Substitutions in an antibody Fv against a Terrabacteria group sulfur transfer protein

Target sequence: MNLIINGEQKIINANSQVANLAIVIKELGFNPKLIVVEFNGLILSPQVWETQEVRDGDILEIVTIVGGGC

Starting Fv: VH: EVQLVESGGALVQPGRSLRLSCAASGFSFEIFSMHWVRQAPGKGLEWVSGIKGVGGNTGYADSVKGRFTISRDNAKNSLYLQVNSLRAEDTALYYCVKLGTLIRKGGEPGDYDSYWGQGTLVTVSS VL: DIVMTQFPLSLPVTPGEPASISCRSSQSVLDDEGYILLDWYLQKPGQSPQLLIYLASKRASGVPDRFSGSGSGTDFTLKISRVEAEDVGVYYCMQDLGKVTFGQGTRLEIK

Predicted complex (target, then binder):
Amino acid sequence: MNLIINGEQKIINANSQVANLAIVIKELGFNPKLIVVEFNGLILSPQVWETQEVRDGDILEIVTIVGGGC
Amino acid sequence: EVQLVESGGALVQPGRSLRLSCAASGFSFEIFSMHWVRQAPGKGLEWVSGIKGVGGNTGYADSVKGRFTISRDNAKNSLYLQVNSLRAEDTALYYCVKLGTLIRKGGEPGDYDSYWGQGTLVTVSS
Amino acid sequence: DIVMTQFPLSLPVTPGEPASISCRSSQSVLDDEGYILLDWYLQKPGQSPQLLIYLASKRASGVPDRFSGSGSGTDFTLKISRVEAEDVGVYYCMQDLGKVTFGQGTRLEIK
């Protein structure tokens, strides 16, 4: 499937099952504990990633929080 | 537009307690570490306490450990500081502060600002 | 705790001239991903601190390009290429790798 990830088109491996957001994040090689995901303009918490269906043309912003202390 | 509004500062006698509050708006409060930083009159900035958004881990400066307790309510976008056993040296303007930068993985840093409130004044005097 | 040491503590500057402020950390402020967790703030008289530079060298939104940050390891510098009257205030370096710590502040004054 074709996704827009951080402003760039990326082809996700077609051998994956119909993807939820958790599967897509894992296939992109991100550590789920270290990222924040904005899905089609909405920040989604990790507990909904396994139920969020991802479709061709969906837009993901994958970001981290750097610094902040504690 | 981002806003941090502190409240709860007052003039109190030594040994008393206060609860400071910070109302946050205009950003995803729950993902960022939030902090209290204080500034005594005519002095520099001193970090007091912080609390992570994820996991809720807390940190304290040695000068306040055991007397101050930080907490947050993500449903209310609110940060709190319980300040107990107040001393004259706790007299300061207390700022609510958001720290941390959103950075795209594998890409350029995104725009960010730290955000500071206007502060709430705590005066401890006999 | 990471101690942040600034100098000078007082910096009188003629308008239009450059200024330079140094900050030294007692240990590395590099995170596990290689980011340098060193920020510069300006506190103008009567105001809350405002971010100037983050990640040692990145200008915050709306900060004029006469401000620049540099450095690596434990030694960092804030430069102002041409000081203006609006730049008066106290400059702080800060690290937020763990417990947050600030430098003592550098008071920039026009002379």
């Amino acid at each position: 499937m074709n996704l827009i990830i951080n402003g760039e088109q990326k082809i996700i491996n077609a051998n994956s099952q119909v993807a939820n957001l958790a599967i897509v994040i894992k296939e992109l090689g991100f550590n789920p504990k270290l990222i924040v995901v904005e899905f089609n303009g909405l920040i989604l918490s990790p507990q909904v990633w396994e139920t969020q269906e991802v479709r061709d043309g969906d837009i993901l912003e994958i970001v981290t929080i750097v610094g902040g202390g504690c | 537009e981002v806003q941090l509004v502190e409240s709860g500062g007052a003039l109190v006698q030594p040994g008393r307690s206060l609860r400071l509050s910070c109302a946050a708006s205009g950003f995803s409060f729950e993902i960022f570490s939030m902090h209290w930083v204080r500034q005594a009159p005519g002095k520099g900035l001193e970090w007091v306490s912080g609390i992570k958004g994820v996991g809720g881990n807390t940190g304290y400066a040695d000068s306040v450990k055991g007397r101050f307790t930080i907490s947050r309510d993500n449903a209310k976008n609110s940060l709190y500081l319980q300040v107990n056993s107040l001393r004259a040296e706790d007299t300061a303007l207390y700022y609510c502060v958001k720290l941390g930068t959103l950075i795209r993985k594998g890409g350029e840093p995104g725009d960010y600002d730290s955000y500071w409130g206007q502060g709430t004044l705590v005066t401890v005097s006999s | 705790d990471i101690v942040m040491t600034q100098f000078p503590l007082s910096l009188p500057v003629t308008p239009g001239e450059p200024a330079s402020i140094s900050c030294r950390s007692s240990q590395s402020v590099l995170d596990d991903e290689g980011y340098i967790l060193l920020d510069w703030y300006l506190q103008k008289p009567g105001q809350s601190p405002q971010l100037l530079i983050y990640l040692a060298s990145k200008r915050a939104s709306g900060v004029p390009d006469r401000f620049s940050g540099s450095g690596s390891g434990t030694d960092f510098t804030l430069k102002i290429s041409r000081v203006e009257a609006e730049d008066v205030g106290v400059y702080y370096c800060m690290q937020d790798l763990g417990k947050v710590t600030f430098g003592q502040g550098t008071r920039l004054e026009i002379k």

The site centres on the target's last strand, Glu61 to Val66, and its tail, Gly67 to Cys70. In the starting model, CDR-H3 pairs with the strand through backbone hydrogen bonds, and light-chain Tyr35 rests on target Val66. The tail lies between the antibody chains, hydrogen-bonded to heavy-chain His35 and light-chain Asp96 and Gly98. Numbering is sequential along each chain. All structures and binding outcomes are computational estimates, and none has been measured.

1. The interaction between the target and the heavy-chain Arg104 to Thr variant is predicted to benefit. This CDR-H3 arginine contacts target Asn6 and forms a salt bridge with Glu61, whereas threonine has no persistent partner. However, heavy-chain Val54 and Gly55 now reach target Ser45 and Gln47, and heavy-chain Lys105 gains a salt bridge to target Glu8. The shorter side chain may let the loops settle more favorably. This variant becomes the parent sequence.

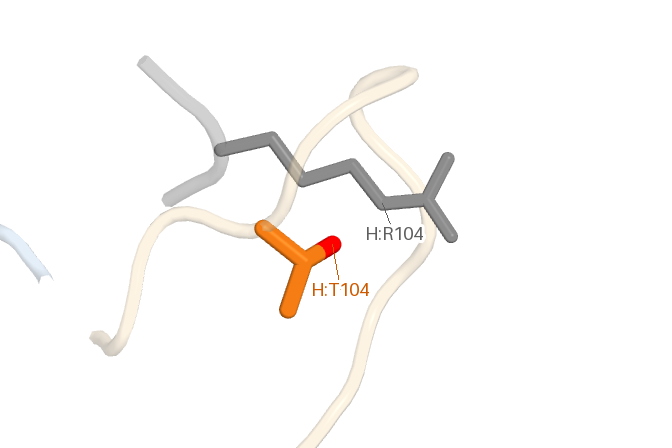
Heavy-chain Arg104 (gray) to Thr (orange), with the old binder laid onto the new pose and no target residue (blue in other close-ups) near enough to draw. Here and below, any dashes link polar atoms that lie close in one sampled model; the discussion ignores those that don't recur across predictions.

2. With heavy-chain Glu30 to Arg and Thr101 to Val, the complex is predicted to stay about as stable as before. Arginine in CDR-H1 makes fuller contact with target Ile43, while valine keeps the backbone bond to target Val66 and adds nonpolar contact there. Loss of the salt bridge to target Glu8 may offset these gains. Neither substitution is kept.

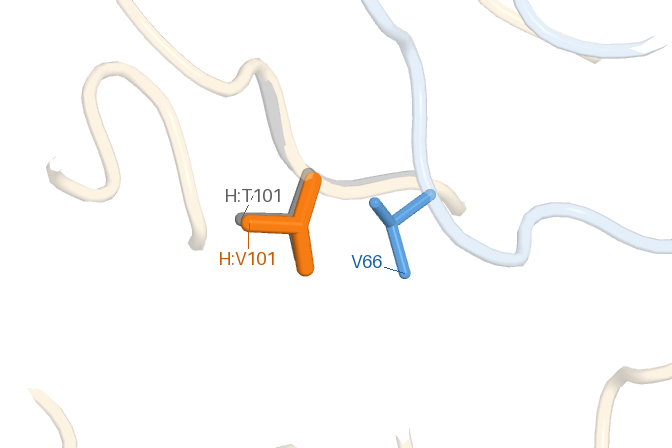
Heavy-chain Thr101 to Val, with target Val66.

3. If heavy-chain Leu99 to Arg and Thr101 to Leu are introduced with light-chain Asp32 to Asn, binding is expected to weaken greatly. The original residues respectively touch target Gly68, bond to Val66 and graze Asn31. The variant cannot be placed reliably. A long, charged arginine may fit poorly beside the glycine tail, but its effect is not isolated. The parent sequence stands.

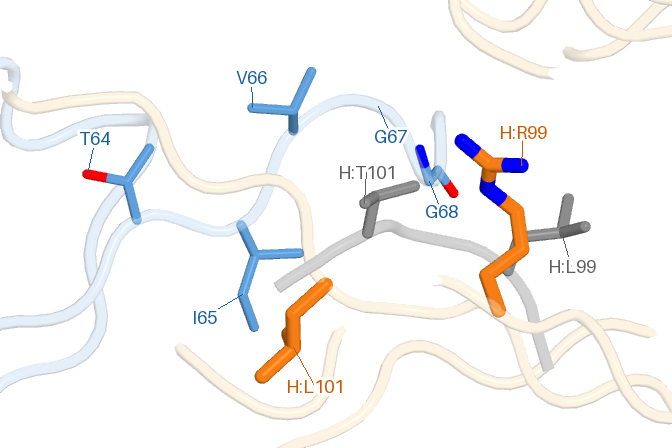
Heavy-chain Thr101 to Leu and Leu99 to Arg, laid onto the earlier pose, with target Thr64 through Gly68.

4. The heavy-chain Ile103 to Thr variant's predicted affinity decreases. Threonine preserves the backbone bond to target Thr64 and the contact with Val66, but heavy-chain Phe32 leaves target Ile65 and the salt bridge to target Glu8 disappears. A smaller, more polar side chain probably suits this hydrophobic stretch less well. Isoleucine stays.

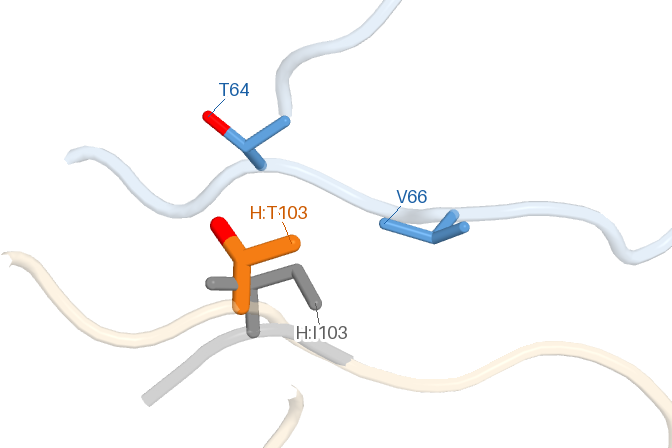
Heavy-chain Ile103 to Thr, with target Thr64 and Val66.

5. The modelled interaction between the target and the light-chain Tyr35 to Phe variant is essentially unaffected. Either ring at this CDR-L1 position lies against target Val66, suggesting that the hydroxyl adds little to this nonpolar contact. The parent sequence keeps tyrosine.

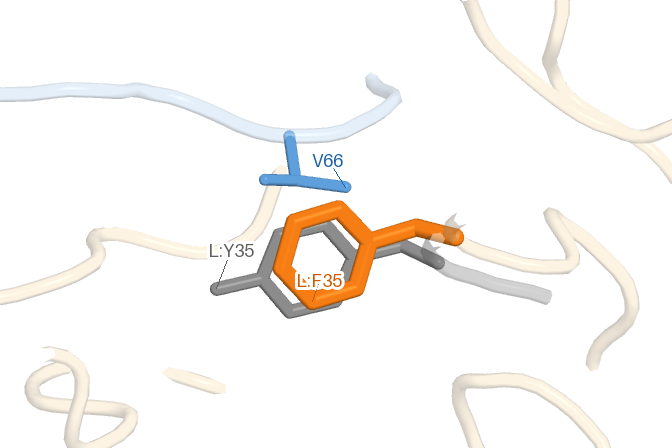
Light-chain Tyr35 to Phe, with target Val66.

6. With heavy-chain Phe32 to Met, the computed strength of the complex stays about the same. Methionine takes over the ring's contact with target Ile65, so this CDR-H1 position apparently need not be aromatic. Heavy-chain Leu102 also gains contact with that isoleucine, while the salt bridge to target Glu8 is lost. The substitution is not retained.

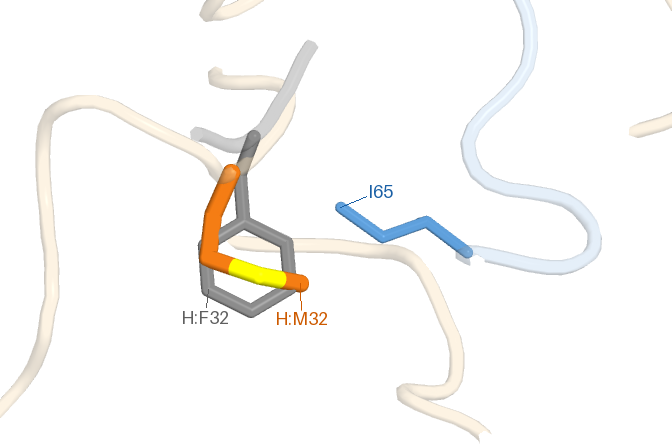
Heavy-chain Phe32 to Met, with target Ile65.

7. If heavy-chain Ser33 to Ala and Gly100 to Lys are introduced, binding is expected to improve. Alanine only brushes the tail where serine touched target Gly68, but lysine replaces glycine's faint contacts with a backbone bond to that residue. Heavy-chain His35 gains contact with target Gly69 and Cys70, and heavy-chain Leu102 bonds to target Val66, while heavy-chain Ile31 and Phe32 lose their packing. A better-seated tail may explain the gain, since lysine shows no charge pairing. Both substitutions enter the parent sequence.

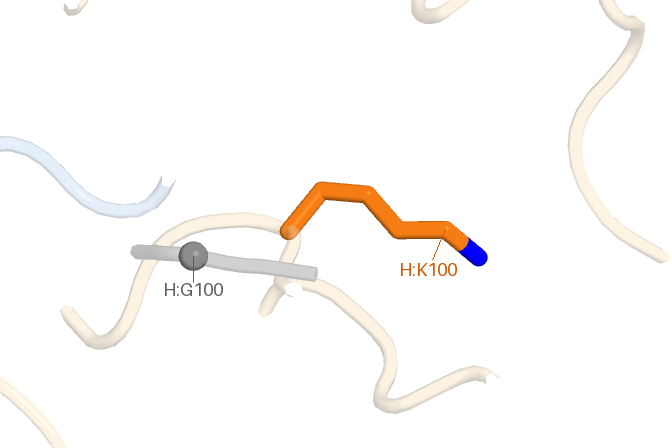
Heavy-chain Gly100 to Lys, with the old binder laid onto the new pose and no target residue near enough to draw.

8. For the variant with heavy-chain Lys52 to Glu and light-chain Leu37 to Met, predicted affinity decreases sharply. The lysine lies against target Cys70 and the leucine against Gly67, but the variant has no dependable binding model. Because Cys70 ends the target chain, glutamate might be repelled by its terminal carboxylate, although methionine could also contribute. Both are discarded.

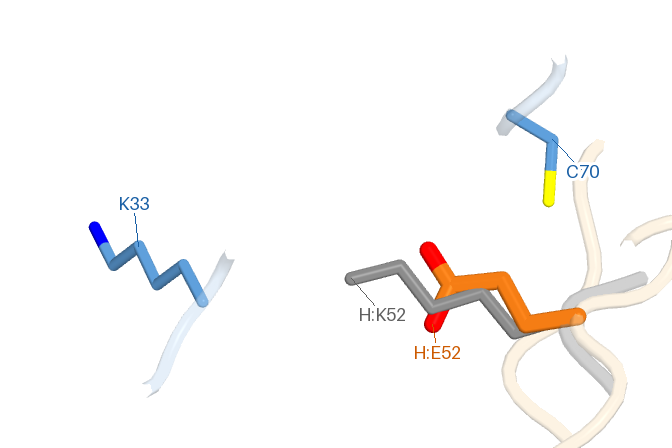
Heavy-chain Lys52 to Glu, with target Lys33 and Cys70.

9. The interaction between the target and the heavy-chain Leu99 to Pro, Leu102 to Val and Thr104 to Lys variant is predicted to suffer severely. In the parent sequence, these CDR-H3 residues touch target Gly68 and bond to the backbones of Val66 and Thr64, respectively. Their new contacts are uncertain. Proline restricts the backbone and could distort the loop, but the three effects cannot be separated. None is kept.

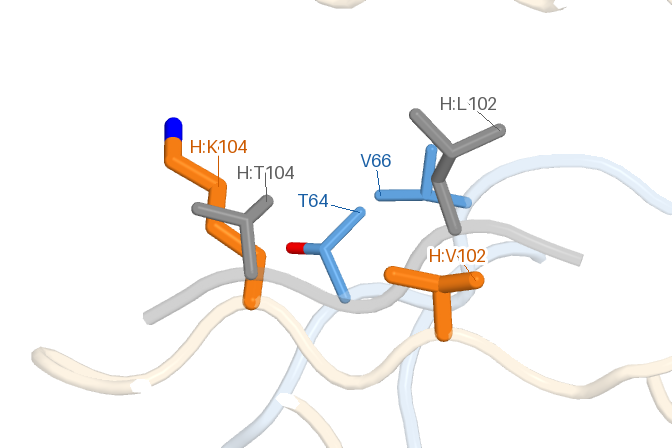
Heavy-chain Thr104 to Lys and Leu102 to Val, with target Thr64 and Val66.

10. Owing to heavy-chain Leu102 to Val and Asp113 to Pro, the modelled complex strengthens. Valine keeps the backbone bond to target Val66, and position 113 has no lasting target contact before or after. Heavy-chain Lys105 and Gly107 gain hydrogen bonds to target Thr64 and Glu61, and contact with target Ile65 passes from heavy-chain Ile103 to Thr101. The pair may act by reshaping CDR-H3, and both join the parent sequence.

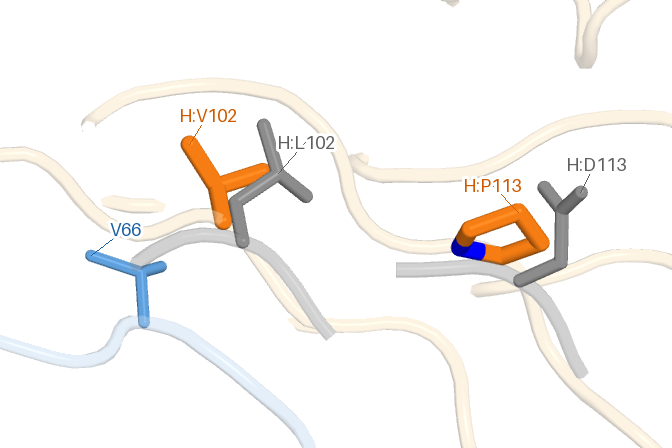
Heavy-chain Leu102 to Val and Asp113 to Pro, with target Val66.

11. If heavy-chain Leu99 to Ile and Thr101 to Ala are introduced with light-chain Glu33 to Asp, binding is expected to weaken greatly. Isoleucine still meets target Gly68, but alanine and aspartate scarcely reach target Ile65 and Leu34, against which their predecessors rest. The shorter side chains probably loosen the interface, and altered branching at position 99 may also matter. The parent sequence is unchanged.

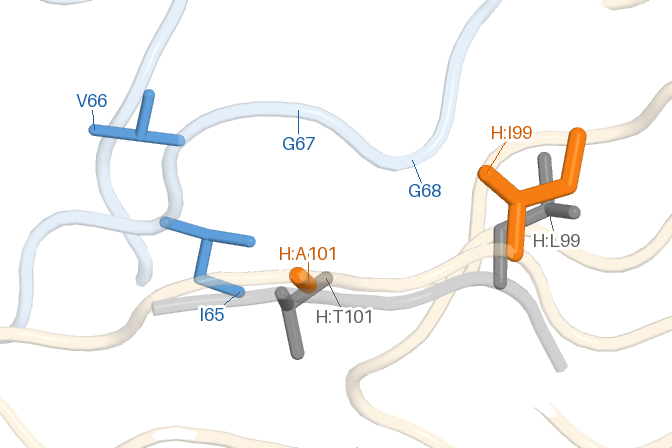
Heavy-chain Thr101 to Ala and Leu99 to Ile, with target Ile65 through Gly68.

12. For the variant combining heavy-chain Val102 to Leu and Thr104 to Lys with light-chain Tyr35 to Leu, computed affinity decreases steeply. The backbone bonds to target Val66 and Thr64 persist, and all three new residues touch Val66, so the contacts do not explain the decline. Crowding around that valine or loss of the aromatic ring is a possible cause. The variant is dropped.

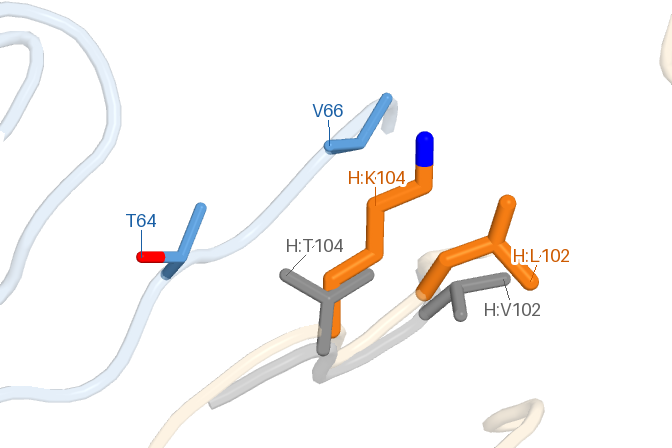
Heavy-chain Val102 to Leu and Thr104 to Lys, with target Thr64 and Val66.

13. The interaction between the target and the heavy-chain Val54 to Ile and Thr101 to Trp variant is predicted to suffer heavily. The CDR-H2 valine sits against target Ile43 and Ser45, and the threonine against Ile65. Both replacements add bulk and may overfill these spaces, though no trustworthy arrangement emerges to confirm this. Neither is carried forward.

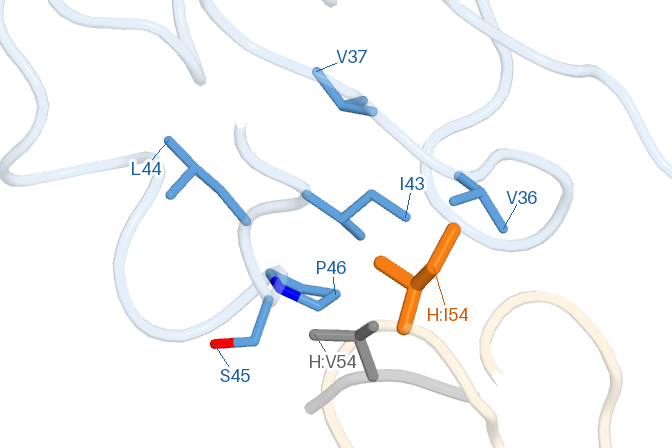
Heavy-chain Val54 to Ile, laid onto the earlier pose, with target Val36, Val37 and Ile43 through Pro46.

14. Owing to heavy-chain His35 to Phe and Val54 to Tyr, together with light-chain Tyr35 to Asp, the complex is predicted to weaken greatly. Its geometry is unresolved, and each substitution could contribute. Phenylalanine cannot reproduce histidine's hydrogen bond to target Gly68, tyrosine adds bulk beside target Ile43 and Ser45, and aspartate puts charge where a ring covered target Val66. The parent sequence stands.

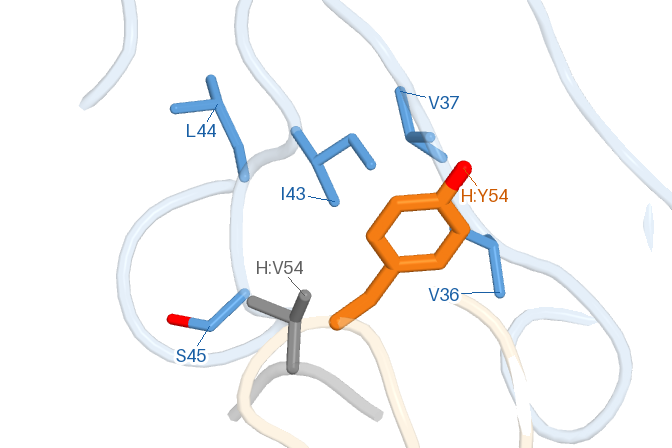
Heavy-chain Val54 to Tyr, laid onto the earlier pose, with target Val36, Val37 and Ile43 through Ser45.

15. If heavy-chain Glu30 to Gly and Asn57 to Asp are introduced with light-chain Leu55 to Arg, binding is expected to improve. Glycine gives up contact with target Ile43, aspartate newly grazes target Gln47 and Cys70, and arginine loses leucine's faint contact with target Val66. Elsewhere, heavy-chain Val54, Ile103 and Lys105 gain packing against target Val36, Ile65 and Asn6, respectively, while the contacts gained in variant 10 disappear. The benefit seems indirect and cannot be assigned to one substitution. All three enter the parent sequence.

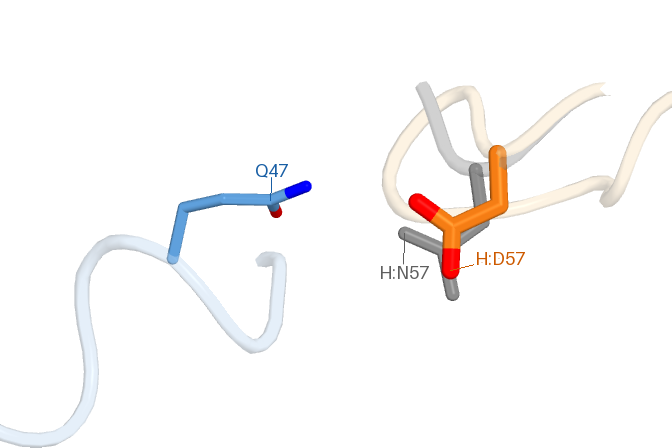
Heavy-chain Asn57 to Asp, with target Gln47.

16. For the variant combining heavy-chain Thr101 to Met and Thr104 to His with light-chain Glu33 to Tyr, predicted affinity decreases sharply. Methionine makes fuller contact with target Ile65 and histidine keeps the backbone bond to Thr64, but tyrosine loses glutamate's contact with target Leu34. Heavy-chain Val54 also shifts from target Val36, Ile43 and Ser45 to Lys33, suggesting that the larger side chains displace the target. None is retained.

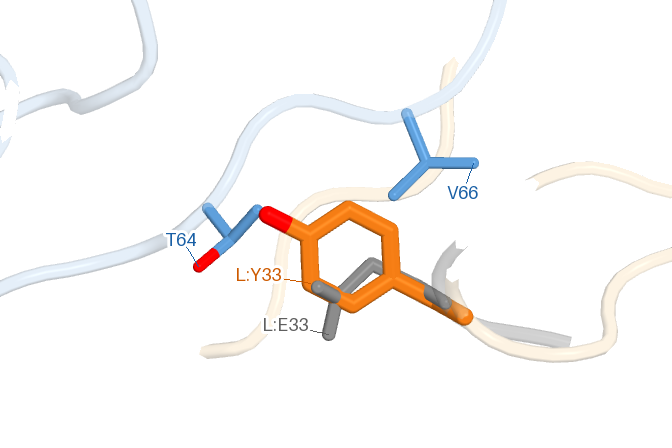
Light-chain Glu33 to Tyr, with the old binder laid onto the new pose beside target Thr64 and Val66.

17. The interaction between the target and the heavy-chain His35 to Phe, Asp57 to Leu and Gly106 to Ser variant is predicted to suffer severely. Histidine bonds to target Gly68 and touches Gly69 and Cys70, whereas the aspartate and glycine only skim the target. Losing histidine's hold on the tail is a plausible cause, but it is not tested alone and the variant cannot be positioned with confidence. The parent sequence is kept.

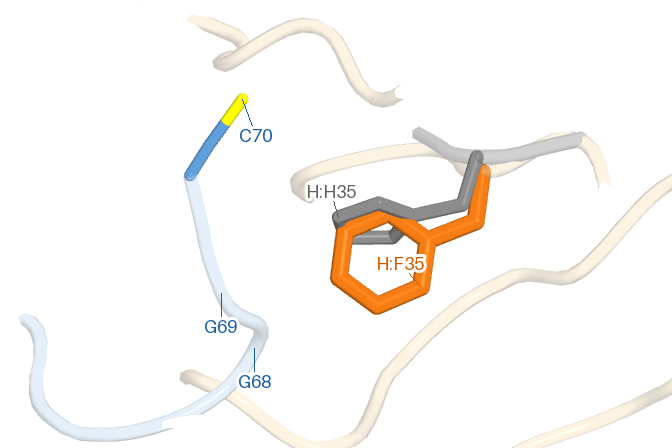
Heavy-chain His35 to Phe, laid onto the earlier pose, with target Gly68, Gly69 and Cys70.

Variant 15 is the best overall, with a confidently modelled interface and far better predicted binding than the starting Fv. It carries heavy-chain Glu30 to Gly, Ser33 to Ala, Asn57 to Asp, Gly100 to Lys, Leu102 to Val, Arg104 to Thr and Asp113 to Pro, plus light-chain Leu55 to Arg.

Final Fv: VH: EVQLVESGGALVQPGRSLRLSCAASGFSFGIFAMHWVRQAPGKGLEWVSGIKGVGGDTGYADSVKGRFTISRDNAKNSLYLQVNSLRAEDTALYYCVKLKTVITKGGEPGDYPSYWGQGTLVTVSS VL: DIVMTQFPLSLPVTPGEPASISCRSSQSVLDDEGYILLDWYLQKPGQSPQLLIYRASKRASGVPDRFSGSGSGTDFTLKISRVEAEDVGVYYCMQDLGKVTFGQGTRLEIK

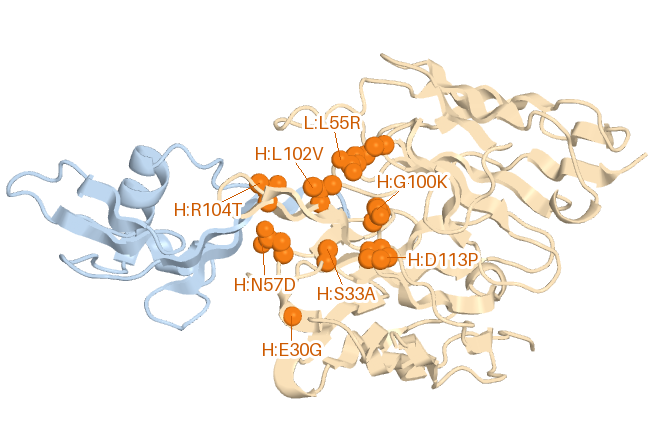
The whole final complex, with the target pale blue, the binder pale orange and side chains that differ from the start as orange spheres.

The predictions favor a binder that follows the backbone of the target's last strand and tail. Heavy-chain Lys100, Val102 and Thr104 make backbone bonds to target Gly68, Val66 and Thr64. The tail is also held by hydrogen bonds from heavy-chain His35 and light-chain Asp96 and Gly98, and by packing from heavy-chain Lys52 and Leu99 and light-chain Leu37. Heavy-chain Lys105 supplies a positive charge opposite target Glu61.

Single substitutions favor hydrophobic isoleucine over threonine at heavy-chain 103, beside target Val63 and Ile65, and compact threonine over arginine at heavy-chain 104. Tyrosine and phenylalanine serve about equally at light-chain 35, against target Val66. Combined substitutions, which are weaker evidence, favor small branched residues at heavy-chain 54 and 101 and glutamate at light-chain 33. They argue against replacing heavy-chain His35 or Leu99, reversing the charge at heavy-chain 52, removing the ring at light-chain 35, or adding bulk at heavy-chain 54, 101 and 104.